The starting design was a helical minibinder of 71 residues, modelled against TrbB, a Vibrio thiol-disulfide isomerase associated with pilin assembly in type-F conjugative transfer.

Target sequence: MLIRTLTLLFLLSPFATVQAAPNDDYAMVFFFRSDCPYCHRFAPKLKRVTHRQQLQTYAFSLDGQAVPHYPVPIPATPAVSQMFFDNPRNITVPATFLINVNSQKFVRVSIGDVSEVQLETSIRHILSDADTLEAIR

Starting design: QSFSANMRELIQLFKDSLRKNGKKMSEESKARTRKFIKILEKDFEEEKRRVVREARAAGMSLAAAEALKNQ

Co-folded model of the target and the binder:
């Protein structure tokens, strides 16, 4: 019996779907202080969300000291802080940004101890928003 | 993992981005990346100087303090 069902063709390649932006092109930036109770509550939520989203996080400590889940942060000098904030002397923490690692452009994701659901929803919305991703290209 | 290792990894990440993606990056994006690398390298050198200064103030020899800054 002939099986020449040309299924074949699959040519049909059904891969017409638009690809989401790869997480390798983006990272989270996290600013905090070690004496900030909101930062201590926020840090484990950020760790879980960025792990699920497969995003690297670069953690910057304004006082050079650690918080839970970020034991070896980078000191947030005025020069680095000026890249993300208009006034590096008055920074509200915790704060997170999503940065394009190829352009160093970014969008703010959260300020303050937002909920884990709100944080993850914000990240997923940004990563699915073509206008936002184009703006930080 | 140590502060020095984390800082070197971050600096290397951006240097690798220029190497791997430079042909498709705009001149503006390359300039921003080079600027960020310079800021991080300057901050890394300042932190190493701070480590030496504090170790010396605590009584370490210059040779021991200089060795410590690379950890």
């Amino acid at each position: 019996m002939l099986i020449r069902t040309l299924t074949l063709l699959f040519l049909l390649s059904p891969f017409a779907t638009v690809q989401a932006a790869p997480n390798d092109d983006y990272a989270m930036v996290f600013f905090f202080r070690s004496d900030c109770p909101y930062c201590h509550r926020f840090a484990p939520k950020l760790k879980r969300v960025t792990h699920r989203q497969q995003l690297q996080t670069y953690a910057f400590s304004l006082d050079g000291q650690a918080v839970p889940h970020y034991p070896v942060p980078i000191p947030a000098t005025p020069a680095v802080s000026q890249m993300f904030f208009d006034n590096p002397r008055n920074i509200t923490v915790p704060a997170t940004f999503l940065i394009n690692v190829n352009s160093q452009k970014f969008v703010r994701v959260s300020i303050g101890d937002v909920s884990e659901v709100q944080l993850e929803t914000s990240i997923r919305h940004i990563l699915s928003d073509a206008d936002t991703l184009e703006a930080i290209r | 993992q140590s502060f020095s290792a984390n800082m070197r990894e971050l600096i290397q990440l951006f240097k690798d981005s220029l190497r791997k993606n430079g042909k498709k990056m705009s001149e503006e994006s390359k300039a921003r990346t080079r600027k960020f690398i310079k800021i991080l390298e300057k901050d890394f050198e300042e932190e190493k100087r701070r480590v030496v200064r504090e170790a010396r103030a605590a009584g370490m020899s210059l040779a021991a303090a200089e060795a410590l800054k690379n950890q």

The binder rested two helices on the target. Along helix 1, F3 and N6 met the target's V72–P75 loop, L10 and L13 covered target Y58, and F14 lay against target Q104, while S17 and N21 hydrogen-bonded to target N102. Along helix 2, R32 and F36 also reached target Q104, F36 and I39 leaned on the target helix around M83, and D43 hydrogen-bonded to target T77.

All structures and effects on binding were computed, not measured. Each mutant was made from the best design so far, the current lead, and compared with it.

## Mutant 1: R32H+L40I

R32H+L40I made the design less likely to bind, by the model. In helix 2, R32 had hydrogen-bonded to the backbone of target S103 and Q104, whereas L40 only grazed target V80. Histidine may be too short to replace arginine there, but the mutant had no reliable pose, and neither replacement was tested alone.

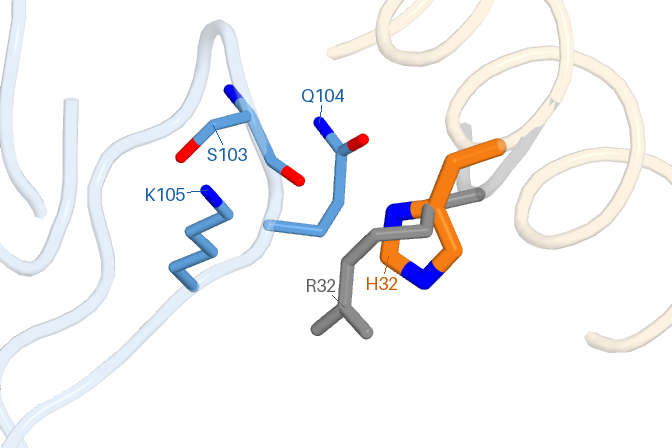
R32H beside target S103, Q104 and K105, with the old side chain in gray, the new one in orange and target residues in blue. Only one of the repeated predictions is pictured each time, with dashes for its possible hydrogen bonds; the description keeps to bonds found in a majority of the models.

## Mutant 2: S17L

With S17L, predicted binding became less likely. The binder's serine had hydrogen-bonded to target N102. Leucine has no hydroxyl and needs more room, and either difference could have mattered, although the model could not place the mutant with confidence.

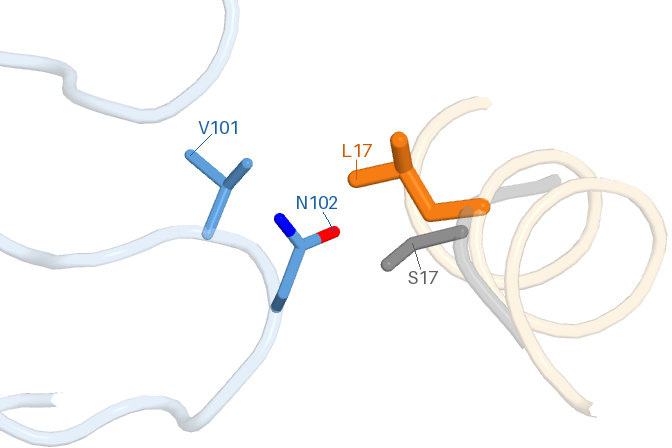
S17L next to target V101 and N102.

## Mutant 3: I39L

The model judged I39L less likely to bind. I39 had nestled against A79, V80 and M83 of the target helix. Leucine is similar in size and hydrophobicity but branches one carbon farther out, so this patch may be sensitive to shape. No dependable pose was available to check that idea.

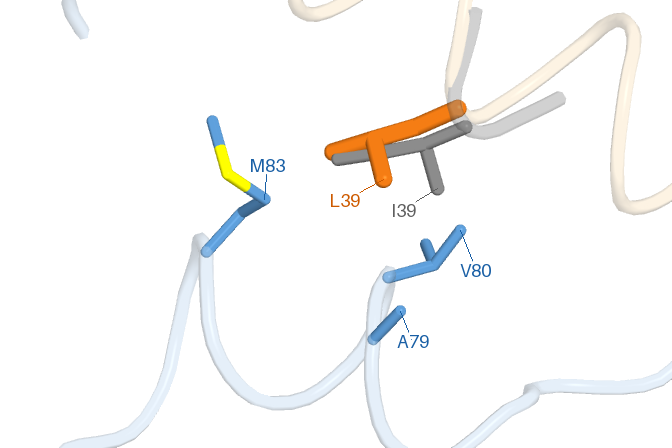
I39L facing target A79, V80 and M83.

## Mutant 4: N21Q+T33Q

N21Q+T33Q lowered the modelled likelihood of binding. N21 had hydrogen-bonded to target N102, and T33 had lightly brushed target N102 and Q104. Longer side chains might have misplaced the amide or crowded this loop, but the mutant's placement was uncertain and the two effects could not be separated.

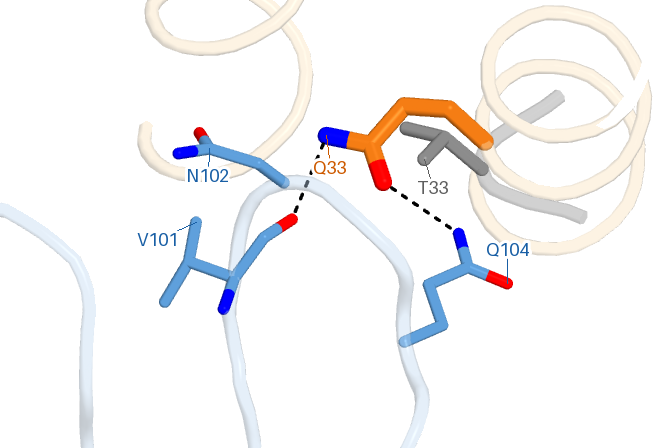
T33Q near target V101, N102 and Q104.

## Mutant 5: S29D+R32K

S29D+R32K was also less likely to bind, by the model, so the starting design remained the current lead. S29 had rested on target S103, beside the backbone held by R32. No trustworthy pose emerged. Both mutants lacking R32 had fared poorly, hinting that its guanidinium group was useful, though each carried a second replacement.

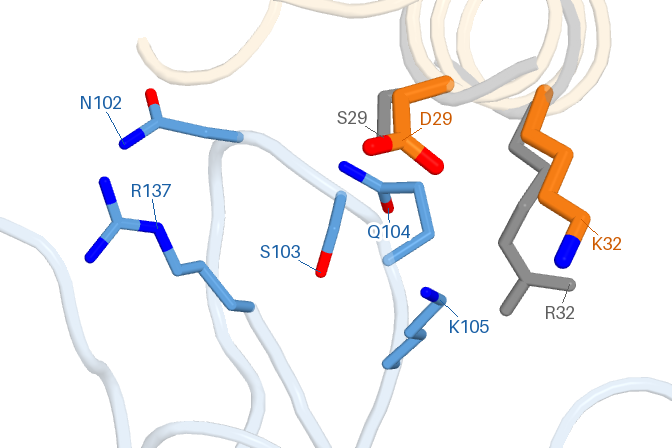
S29D+R32K alongside target N102, S103, Q104 and K105.

## Mutant 6: M7F

M7F was far more likely to bind, by the model, and became the current lead. Where methionine had scarcely reached target I74 from helix 1, phenylalanine packed against both I74 and P75. A rigid aromatic face suits such nonpolar side chains, proline especially, which probably explains the gain. Elsewhere, L13 and S17 engaged target V101 and K35 met target M83, while F3 lost its packing against target P75.

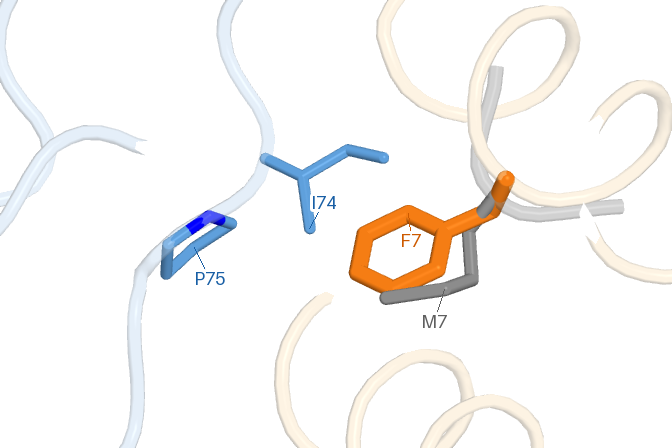
M7F beside target I74 and P75.

## Mutant 7: E9S

E9S raised the predicted likelihood of binding and was carried forward. The glutamate in helix 1 had only skimmed target Q56 and Y58. Serine lay against Y58 and hydrogen-bonded to it, and the neighbouring binder residue L10 gained contact with target F60. A short, neutral side chain may have let the helix settle better onto this strand.

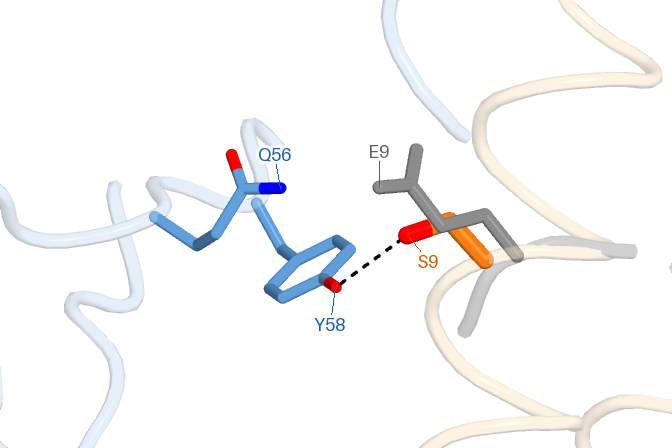
E9S near target Q56 and Y58.

## Mutant 8: F3T+F36T

The model rated F3T+F36T more likely to bind, making it the current lead. F3 had by then kept only a glancing contact with target V72, whereas T3 hydrogen-bonded to the backbone of target P73. In helix 2, F36 had covered target M83, F84 and Q104, of which T36 retained just M83. The pair thus gained despite giving up aromatic packing, but this comparison could not apportion the credit.

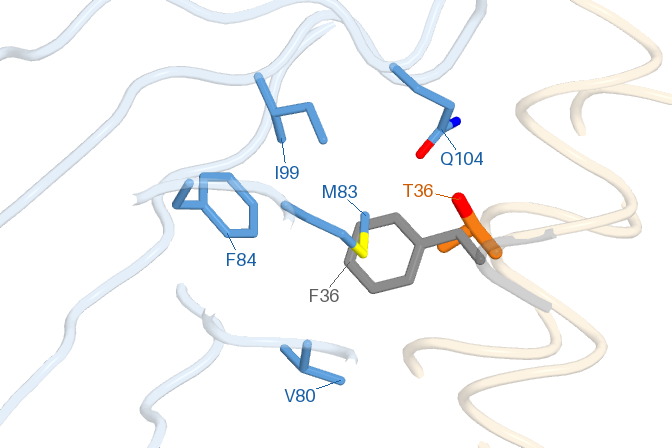
F36T among target V80, M83, F84, I99 and Q104.

## Mutant 9: S17Y

S17Y left the design far less likely to bind in the prediction. Tyrosine spread over target D25, V101 and N102 and hydrogen-bonded to D25, but the serine's bond to N102 vanished, as did the hold of binder N21 on that residue. Together with S17L, this suggested that bulk here disturbs the polar contacts around target N102.

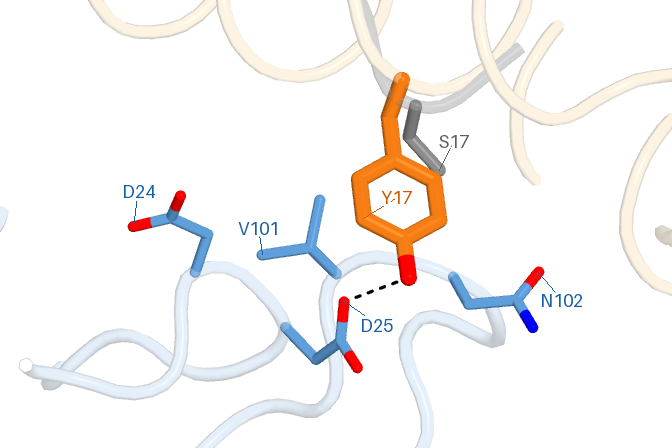
S17Y with target D24, D25, V101 and N102.

## Mutant 10: T33V+T36S+E47Y+K69A

T33V+T36S+E47Y+K69A was more likely to bind, by the model, and all four replacements entered the current lead. Two binder positions traded roles: V33 packed against target Q104 where threonine had hydrogen-bonded, while S36 left target M83 and took up a hydrogen bond to Q104. Y47 lay against target P75, which glutamate had hardly reached, again pairing a ring with that proline. Position 69, in helix 3, made no lasting target contact before or after. No single replacement could be credited.

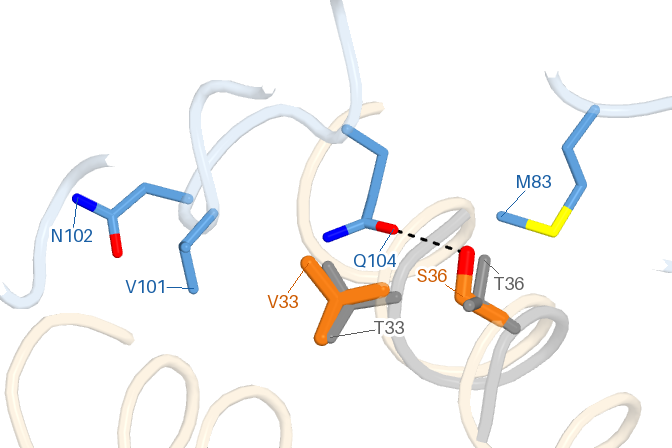
T33V+T36S near target M83, V101, N102 and Q104.

## Mutant 11: T3M+N6A+S9E+F14L

Binding was predicted to be less likely with T3M+N6A+S9E+F14L. M3 touched target P73 and P75, but the hydrogen bonds from T3 and N6 to that loop's backbone were gone. E9 lost hold of target Y58, and L14 made only faint contact with target V101 and Q104, which F14 had covered. Undoing the favorable E9S probably contributed, though the other losses may also have counted.

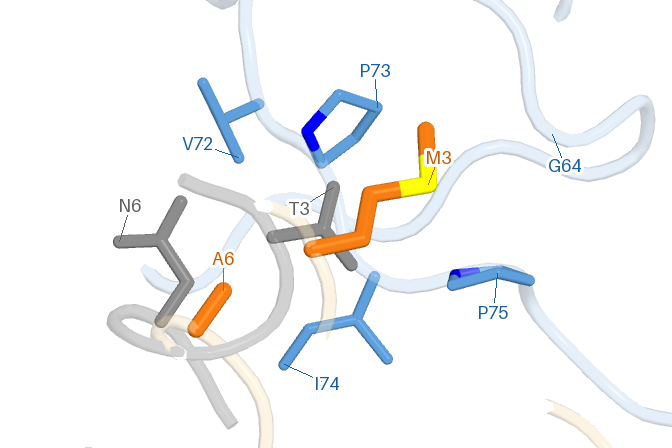
T3M+N6A along target V72, P73, I74 and P75.

## Mutant 12: T3V

T3V was about as likely to bind as the current lead, by the model, and was not adopted. Threonine had hydrogen-bonded to the backbone of target V72 and P73, and valine packed against the same residues. Since the two side chains are nearly alike in outline, shape seemed to matter more here than the hydroxyl.

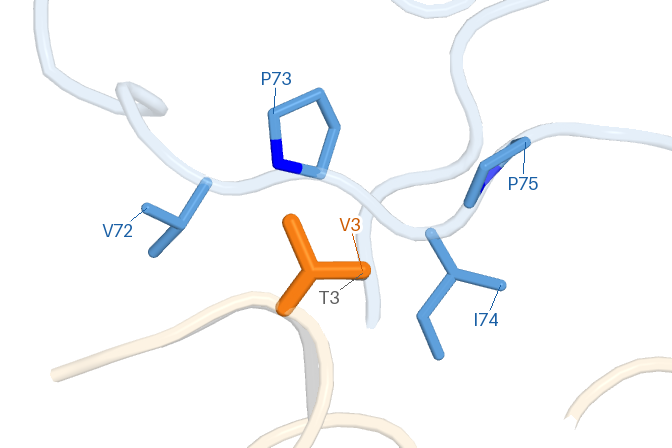
T3V beside target V72, P73, I74 and P75.

## Mutant 13: L10D+S17A

The model found L10D+S17A far less likely to bind and gave it no convincing pose. L10 had covered target Y58 and F60, and burying a carboxylate against those aromatic rings would be expected to cost a great deal. Alanine also removed the hydroxyl that bonded to target N102, so L10D could not be blamed alone.

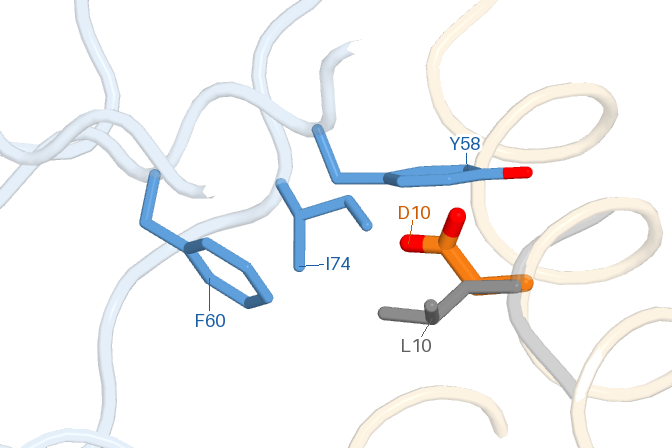
L10D near target Y58, F60 and I74, with the mutant laid onto the current lead's pose.

## Mutant 14: L13R

L13R left the predicted likelihood of binding essentially unchanged, and leucine was kept. L13 had lain against target D24, Q56, Y58 and V101. Arginine still touched V101 and hydrogen-bonded to target Y58 and the backbone of target D24 and Y26. These gains may have been offset, since K20 lost its salt bridge to target D24 and S9 its packing against target Y58.

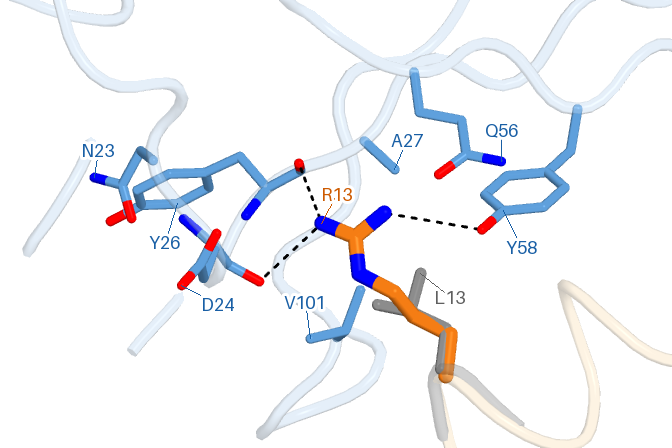
L13R among target D24, Y26, Q56, Y58 and V101.

## Mutant 15: T3W

With T3W, the design was far less likely to bind, by the model. Tryptophan gave up threonine's hydrogen bonds to the target backbone and only brushed target V72, P73 and P75. The indole was probably too large to settle against this loop. Farther along helix 1, S9 and L13 also lost some packing.

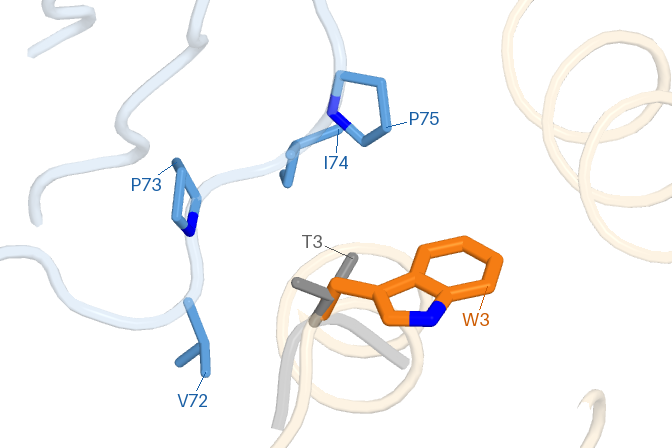
T3W next to target V72, P73, I74 and P75.

## Mutant 16: T3F

T3F, which restored the starting residue, made modelled binding less likely. Phenylalanine lay against target V72 and P73 without hydrogen bonds, as valine had, so those contacts alone did not explain the decline. The result fitted a preference for small, beta-branched side chains and suggested that F3T had helped in mutant 8.

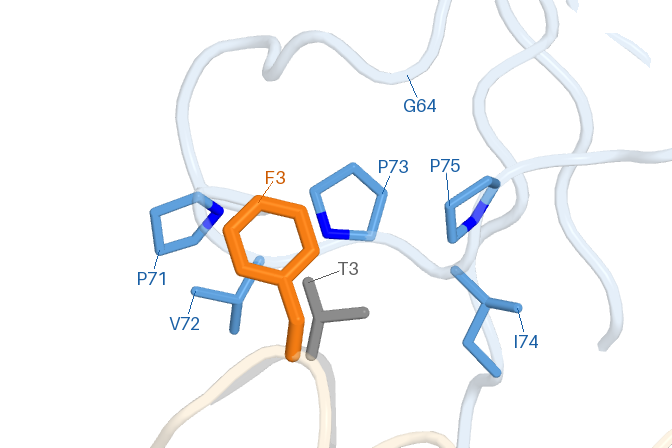
T3F alongside target P71, V72, P73, I74 and P75.

## The final design

The best design was mutant 10, which differed from the start by F3T+M7F+E9S+T33V+F36S+E47Y+K69A and was far more likely to bind, by the model.

Final sequence: QSTSANFRSLIQLFKDSLRKNGKKMSEESKARVRKSIKILEKDFEEYKRRVVREARAAGMSLAAAEALANQ

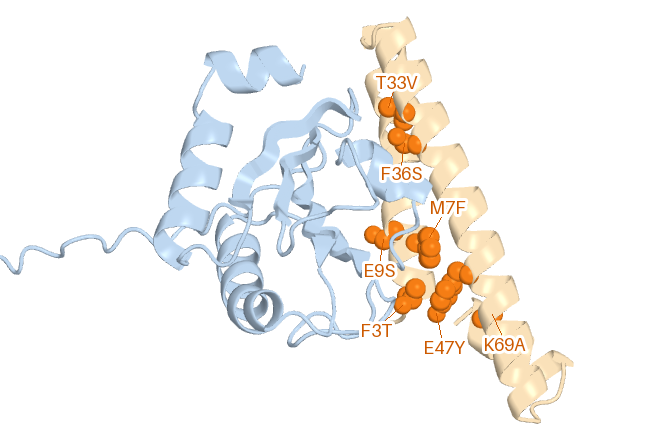
The whole final complex, with the target in pale blue, the binder in pale orange and the side chains that differ from the start as orange spheres.

On helix 1, the predictions most clearly favored phenylalanine at position 7, against target I74 and P75, and serine at position 9, against target Y58. Position 3 suited a compact threonine or valine, and position 13 accepted leucine or arginine. The best design also kept hydrophobic L10 on target Y58 and F60, F14 on target V101 and Q104, and polar N6, S17 and N21 bonded to the target's loops. Apart from S17, those residues were tested only in combinations.

On helix 2, the predictions favored isoleucine over leucine at position 39, against the target helix. R32, V33 and S36 surrounded target Q104 and Y47 covered target P75, an arrangement supported only by combined replacements. The hydrogen bond from D43 to target T77 was present at both start and finish, but the position was never varied.

The changes to avoid, by the model, were large side chains at binder positions 3 and 17, glutamate at position 9 and, less certainly, aspartate at position 10 or the loss of R32. Overall, the predictions favored nonpolar packing on the target's I74, P75 and aromatic strand, with small polar side chains where the binder hydrogen-bonded to target Y58 and N102.